Editing a nanobody against formamidopyrimidine-DNA glycosylase

The starting design is a 114-residue nanobody (VHH), modelled with its three CDR loops and part of its framework against a patch of strands and loops on formamidopyrimidine-DNA glycosylase from Shewanella sp. Every structure and outcome here comes from computation, with nothing measured at the bench.

Target sequence: PELPEVEVTRQGIAPHLVEQTVVDLVIRNASLRWPVPELAKQIIGQTIRQVRRRAKYLLIDTDAGTSIVHLGMSGSLRILPHDTPVEKHDHIDLVLANGRILRFNDPRRFGAWLWCQLPEEAHPLLEKLGPEPLTDAFNVNQLAAALAGKKKAIKLCLMDNHIVVGVGNIYANEALFAAGIHPEAEAGKIDIERLTVLVAEVKQILAHAIKQGGTTLKDFTNAEGKPGYFAQKLHVYGRGGETCTQCGNLLSEIRLGQRTTVFCGICQTR

Starting binder sequence: QVQLQESGGGLVQAGGSLRLSCAASGSISSDDGMGWYRQAPGKQREFVAISIGRKTYYAGSVKGRFTISRDNAKNTVYLQMNSLEPEDTAVYYCNVYQGTDKYWGQGTQVTVSA

This is the structural model for those sequences.
Amino acid sequence: PELPEVEVTRQGIAPHLVEQTVVDLVIRNASLRWPVPELAKQIIGQTIRQVRRRAKYLLIDTDAGTSIVHLGMSGSLRILPHDTPVEKHDHIDLVLANGRILRFNDPRRFGAWLWCQLPEEAHPLLEKLGPEPLTDAFNVNQLAAALAGKKKAIKLCLMDNHIVVGVGNIYANEALFAAGIHPEAEAGKIDIERLTVLVAEVKQILAHAIKQGGTTLKDFTNAEGKPGYFAQKLHVYGRGGETCTQCGNLLSEIRLGQRTTVFCGICQTR
Amino acid sequence: QVQLQESGGGLVQAGGSLRLSCAASGSISSDDGMGWYRQAPGKQREFVAISIGRKTYYAGSVKGRFTISRDNAKNTVYLQMNSLEPEDTAVYYCNVYQGTDKYWGQGTQVTVSA
Repeated sequence: PELPEVEVTRQGIAPHLVEQTVVDLVIRNASLRWPVPELAKQIIGQTIRQVRRRAKYLLIDTDAGTSIVHLGMSGSLRILPHDTPVEKHDHIDLVLANGRILRFNDPRRFGAWLWCQLPEEAHPLLEKLGPEPLTDAFNVNQLAAALAGKKKAIKLCLMDNHIVVGVGNIYANEALFAAGIHPEAEAGKIDIERLTVLVAEVKQILAHAIKQGGTTLKDFTNAEGKPGYFAQKLHVYGRGGETCTQCGNLLSEIRLGQRTTVFCGICQTR
Repeated sequence: QVQLQESGGGLVQAGGSLRLSCAASGSISSDDGMGWYRQAPGKQREFVAISIGRKTYYAGSVKGRFTISRDNAKNTVYLQMNSLEPEDTAVYYCNVYQGTDKYWGQGTQVTVSA
């Protein structure tokens, strides 16, 4: 899941978790990206105060600490009745006093379920992250300052979580196309007017993806399906050698930073 | 619309036992959580035990000493408290969870003397 899918997950589960008391944490398989710490069980007996998101991390806050949850590549969360049969890859249940559970399914086990009693600013996974793209902390002035003097390609900078979080390969390709900026353009030499457009397009693309994901909010209480998953129309990503939706010329495909990069050589300039 | 009536509190010496009961009025599913919290003087209300369906859950501080049981036909939950310690002194509240709704009883005082 990318940032939009994680935000949709937060929106889908939060109404079912906030102000609920946790009565158990059932760990069937602790072998995730990192072992699930035994200290995570300190959430038992706590009331959930809020469900937040930072980058691709979900943060479930209680007075005793915060559960840090990452969905990895294949993870999903659902709100289910407590007696719902356990299926393959159902690794963790957070059991609530109202008879519901938050169930974590992760076939590839690249996700994480951690516990934190530190301020999030001090947590190693969170402390050096750039601004959230959909807040005023991500703006043209902040981006211009972060890019000053950088000789790297703009696409690589946009995907750097220290500059801005949550812009993955798909959305970097799409935002640069929408802004008319060549992905190999030298980041430090892009003028402020073009960066203004790029910031706006990043915000629009991510916000639109989250809005489209809102159609799946009911799926979080369904034992079937993939809550938080949704299809989105793409202008360039995955379309190398096809025609540009804006000008009709063929899309170019290159490898940049070991990632496939697709762009229109006519519409996107250096 | 759930009303709760606790009984069974009182004064007991350390090492002793008490049995609390809580009868609920209204429509309650066996899969709704029915259980107990407590609040000691100067402290926050804390989870003690809860019955959900055929399963029971306990706070670590009472596990092995307290036993929750439930009679779904009577909409009643019981808390058998054994090996009581002075730290168990608190007002004990019955509760029921239905969806996002929480229902609380008036509370019953349990006092454990040294």

Numbering runs sequentially along each chain, with no antibody scheme. Binder F47, I50 and Y57 gather around target V23, while binder I50, I52 and Y97 cover target A97. Binder D31 hydrogen-bonds to target H82, and binder Y37 and CDR3 add hydrogen bonds along target E19, Q20 and T21. Each step edits the template, meaning the best design so far.

Problem: Step 1 is Y57R+G99S. In CDR2, Y57 lies against target V23, D24 and V95; in CDR3, the G99 backbone hydrogen-bonds to target Q20 and N98. True or false: the pair weakens predicted binding.

Solution: True, it becomes far weaker, and the binder cannot be placed reliably. Arginine probably covers the valines less well than an aromatic ring does, though serine may share the blame.

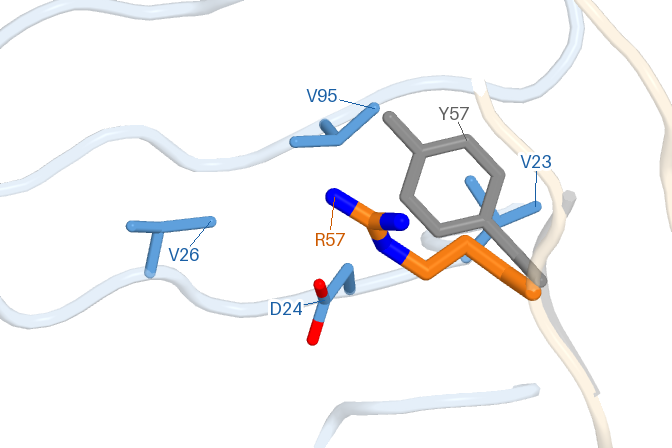
Y57R overlaid on the template's pose near target V23, D24 and V95, with the old side chain gray, the new one orange and target residues blue. Here and below, any dashes link polar atoms that lie close in one sampled model; the description keeps to bonds found in a majority of the models.

Problem: Step 2 is G33D+Y97K. G33 in CDR1 grazes target A97, and Y97 in CDR3 rests on target A97 and N98 while hydrogen-bonding to target T21. Is predicted binding enhanced?

Solution: No, it is greatly diminished, and no dependable pose emerges. Both edits bring charge to an uncharged patch, where shedding water would likely be costly.

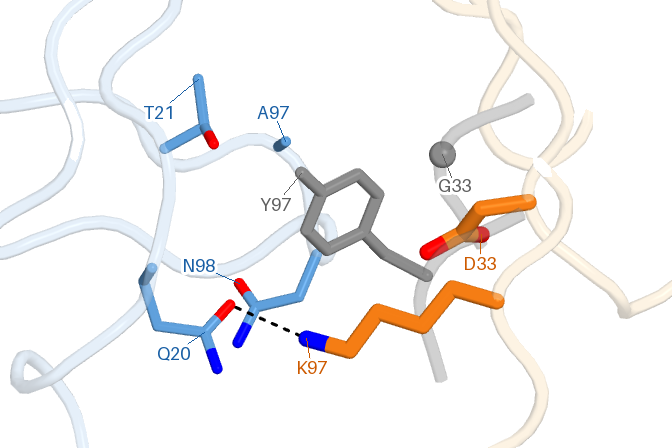
G33D+Y97K beside target T21, A97 and N98.

Problem: Step 3 is I52F+G99M. I52 in CDR2 contacts target H82, A97 and G99, while the binder's own G99 bonds through its backbone to target Q20 and N98. What's the predicted binding outcome?

Solution: A large reduction, with the binder's placement left uncertain. Added bulk at either position could crowd the interface.

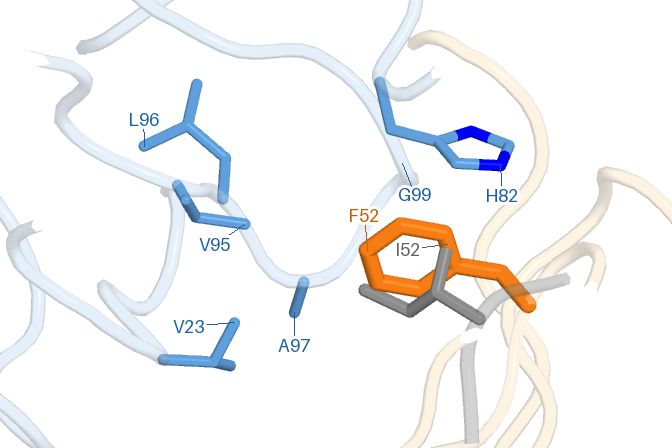
I52F among target V23, H82, V95 and A97.

Problem: Step 4 is Y97F+G99A. It removes the hydroxyl from Y97, a hydrogen-bond partner of target T21, and adds a methyl to binder G99 beside target Q20 and N98. Is this variant predicted to bind worse than the template?

Solution: No, it is better, and it becomes the template. F97 loses the hydrogen bond but nestles against target T21, A97 and N98, and A99 keeps the backbone bonds. The ring may matter more than the hydroxyl, and alanine may steady the loop, but neither edit is tested alone.

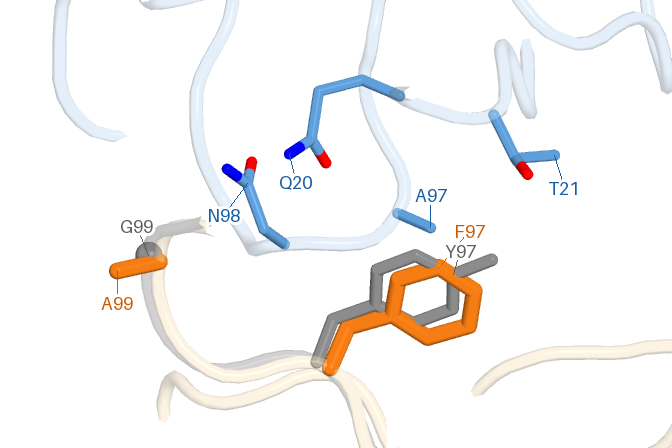
Y97F+G99A with target Q20, T21, A97 and N98.

Problem: Step 5 is I52N+A99Y. I52 sits against target H82, A97 and G99, and the A99 backbone bonds to target Q20 and N98. True or false: these edits make a weaker binder in the prediction.

Solution: True, much weaker, with no trustworthy pose. A polar amide may be a poor substitute for isoleucine's hydrophobic surface, and tyrosine may be too large for its place in CDR3.

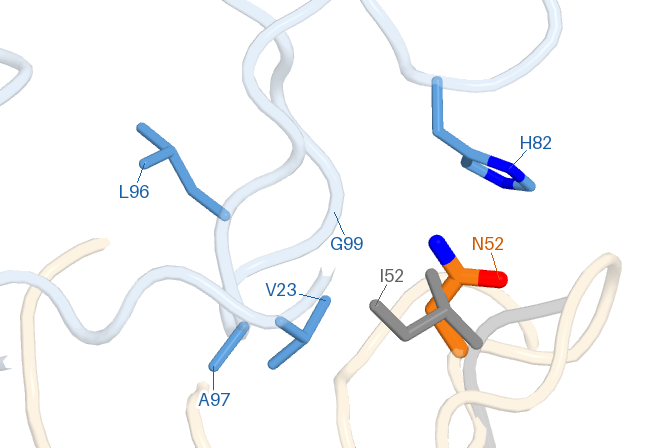
I52N overlaid on the template's pose near target H82, A97 and G99.

Problem: Step 6 is F97Y+T100D, both in CDR3. F97 contacts target T21, A97 and N98, while T100 only brushes target Q20. Does this variant enhance modelled binding?

Solution: Yes, it does, and both edits join the template. D100 forms a salt bridge with target R100. The restored Y97 lies on target A97 and N98, while binder A99 loses its backbone bonds. The charge pairing is a plausible source of the gain, although it arrives together with the tyrosine.

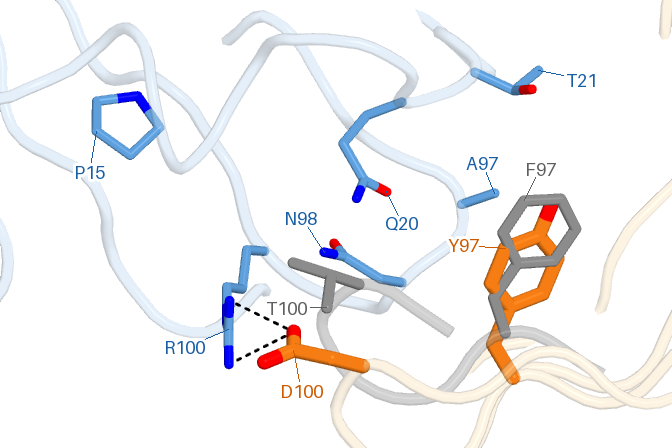
F97Y+T100D with target Q20, A97, N98 and R100.

Problem: Step 7 is I52Q+Y97N. I52 meets target H82, A97 and G99, and Y97 covers target A97 and N98. What happens to computed binding?

Solution: It falls steeply, and no bound arrangement is convincing. Swapping both side chains for amides probably strips away hydrophobic cover around target A97.

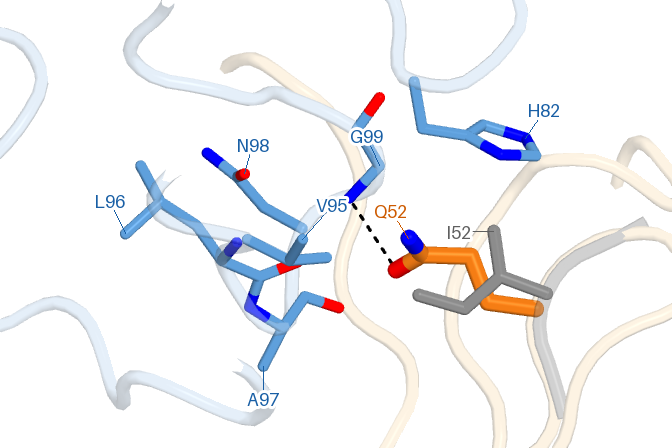
I52Q beside target H82, A97 and G99.

Problem: Step 8 is I50V+Y57R, both in CDR2. I50 touches target V23 and A97, and Y57 spans target V23, D24 and V95. Is the variant expected to bind worse than the template?

Solution: Yes, far worse, and its pose is unresolved. Y57R also features in step 1, which casts suspicion on arginine, but the shorter valine could leave a gap too.

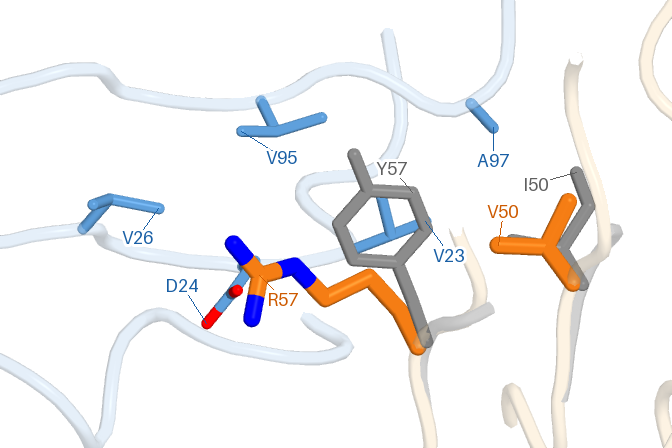
I50V+Y57R overlaid on the template's pose near target V23, D24, V95 and A97.

Problem: Step 9 is I52T alone, at the binder's contact with target H82, A97 and G99. True or false: this edit weakens modelled binding.

Solution: True, and by a wide margin, leaving no reliable pose. This time position 52 alone is responsible. Threonine branches like isoleucine but is smaller and polar, suggesting that the site needs nonpolar bulk.

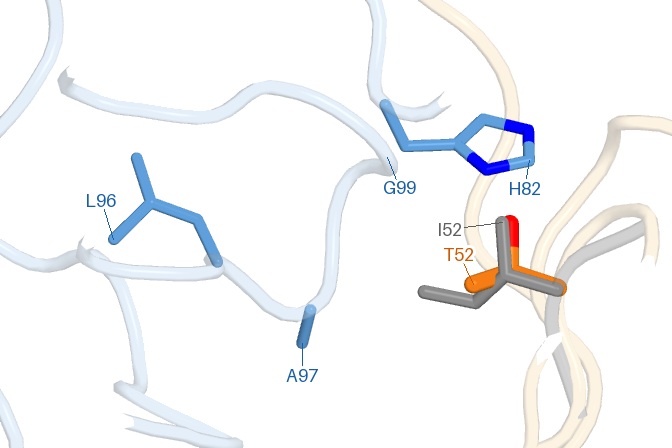
I52T overlaid on the template's pose near target H82, L96, A97 and G99.

Problem: Step 10 is I52F alone, putting a ring where isoleucine meets target H82, A97 and G99. Is computed binding enhanced?

Solution: No, it is diminished, though less severely than with threonine. F52 keeps those neighbours and also reaches target V23 and V95. The contacts do not explain the loss; the ring's shape may simply fit less comfortably.

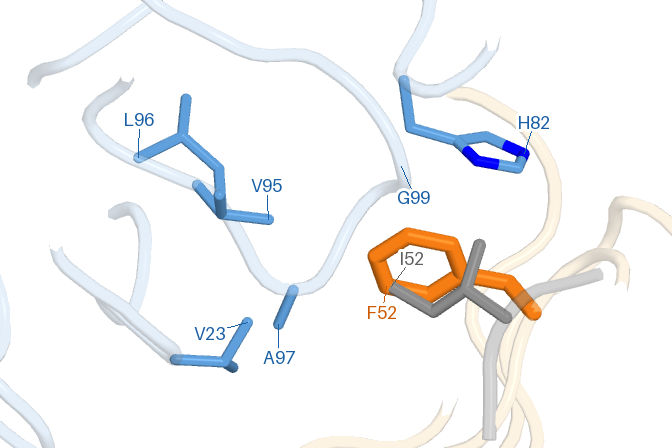
I52F with target V23, H82, V95, A97 and G99.

Problem: Step 11 is K102D, reversing the charge of a CDR3 lysine that hydrogen-bonds to the backbone of target E19. What's the modelled binding outcome?

Solution: A large reduction. The binder adopts a different pose, in which D102 forms a salt bridge with target R33. That pairing apparently cannot make up for leaving the original arrangement.

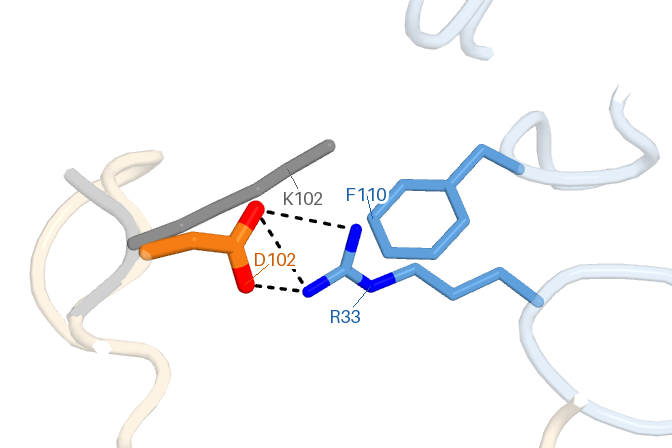
K102D near target R33 and F110, with the template overlaid on the variant's pose.

Problem: Step 12 is D31N+Y58I. D31 in CDR1 hydrogen-bonds to target H82 and lies near the similarly charged target D83, while Y58 in CDR2 skims target I44. Is predicted binding worse than the template's?

Solution: Yes, much worse. N31 only grazes target H82, and I58 makes no lasting contact. Losing the hydrogen bond may outweigh any relief from repulsion, though Y58I could also contribute.

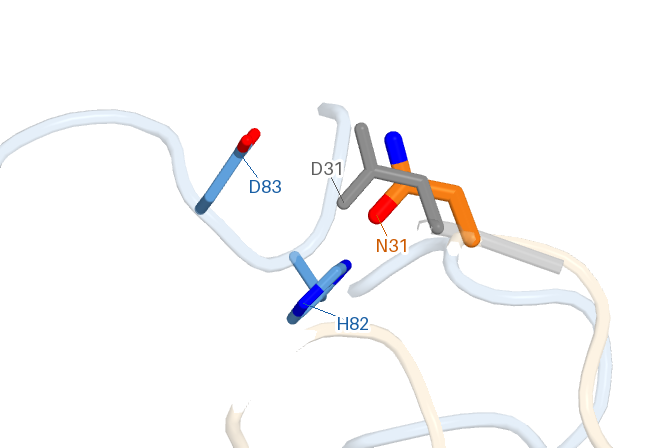
D31N beside target H82 and D83.

Problem: Step 13 is G33P, replacing the CDR1 glycine that lightly touches target A97. True or false: this edit makes predicted binding weaker.

Solution: False, it becomes stronger, and P33 enters the template. Proline presses against target A97 and N98, probably filling space and stiffening the loop. The gain comes even though binder Y37 stops packing against target T21 and binder K102 loses its bond to target E19.

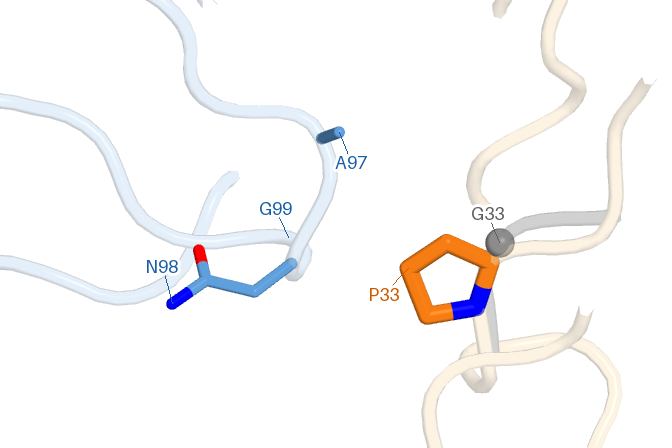
G33P with target A97, N98 and G99.

Problem: Step 14 is A99G+D100E. In the current template neither CDR3 residue holds a steady contact, so the earlier salt bridge to target R100 has not persisted. Does the pair enhance predicted binding?

Solution: No, it is essentially unaltered, and the template stays. Binder G99 has no regular partner, and E100 just brushes target R100. This part of the loop seems to tolerate conservative changes.

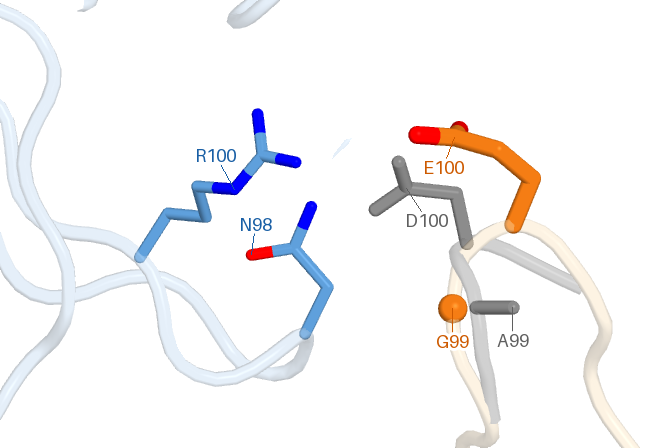
A99G+D100E near target N98 and R100.

Problem: Step 15 is I52L+Y97S. I52 now rests on target H82 and G99, and Y97 on target A97 and N98. What's the computed effect on binding?

Solution: A sharp reduction. L52 keeps isoleucine's partners, but S97 reaches only target N98. Binder P33 also loses target A97, and binder D31 loses its bond to target H82. The missing ring is a likely cause, though leucine could shift the fit as well.

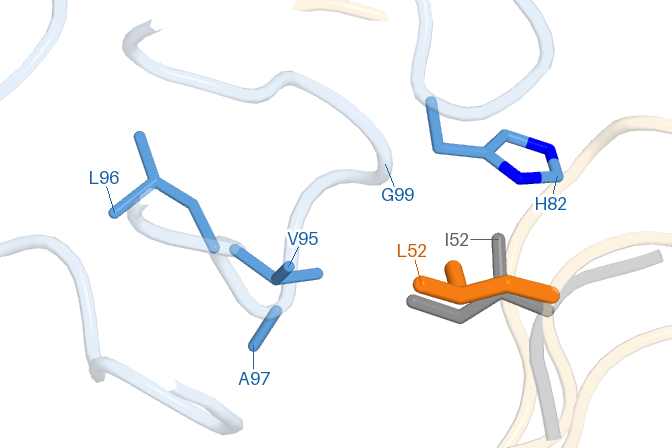
I52L beside target H82, A97 and G99.

Problem: Step 16 is D31A+Y97L. D31 hydrogen-bonds to target H82, and Y97 lies over target A97 and N98. Is this variant a worse binder than the template in the prediction?

Solution: Yes, far worse. A31 has no stable contact, and L97 retains only target N98. The lost hydrogen bond and the reduced cover of target A97 may both matter.

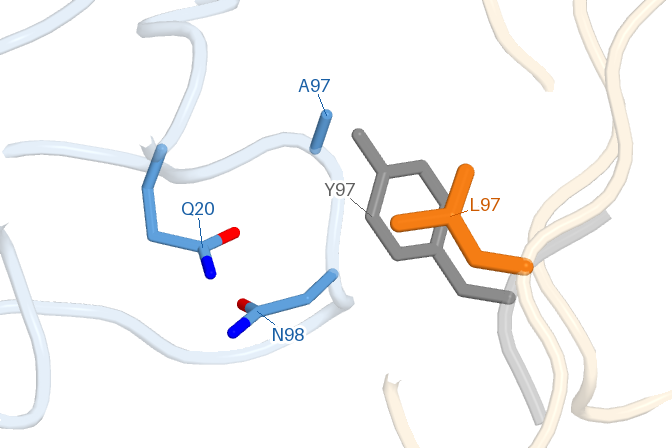
Y97L with target Q20, A97 and N98.

The best design overall is the template from step 13. It carries G33P+G99A+T100D relative to the start, has a confidently modelled interface and is predicted to bind far better.

Final binder sequence: QVQLQESGGGLVQAGGSLRLSCAASGSISSDDPMGWYRQAPGKQREFVAISIGRKTYYAGSVKGRFTISRDNAKNTVYLQMNSLEPEDTAVYYCNVYQADDKYWGQGTQVTVSA

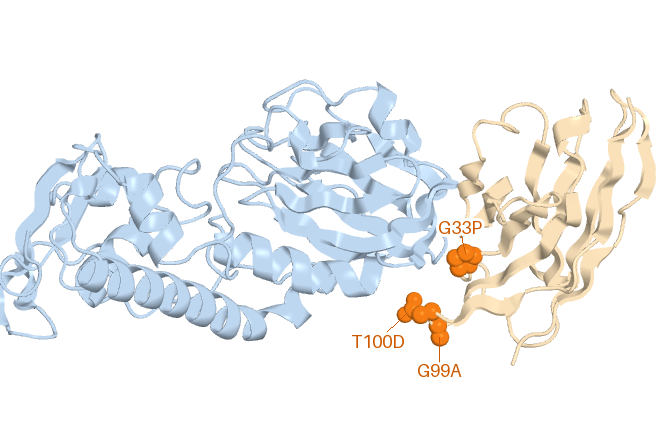
The final complex, with the target pale blue, the binder pale orange and side chains that differ from the start as orange spheres.

The predictions favor close, largely hydrophobic cover of this site. Binder F47, I50 and Y57 surround target V23, isoleucine at binder position 52 meets target H82 and G99, and proline at binder position 33 joins an aromatic ring at 97 over target A97 and N98. They also favor keeping binder D31 for its hydrogen bond to target H82, although the evidence for positions 31, 50, 57 and 97 comes from paired edits, and F47 is never varied. A small residue at binder position 99 and an acidic one at 100 suit the edge of the interface without anchoring it.

The predictions disfavor polar or charged replacements in the hydrophobic centre, phenylalanine at binder position 52, loss of the ring at 97 and aspartate at 102. Bulky side chains at binder position 99 are also suspect, though they appear only alongside edits to I52.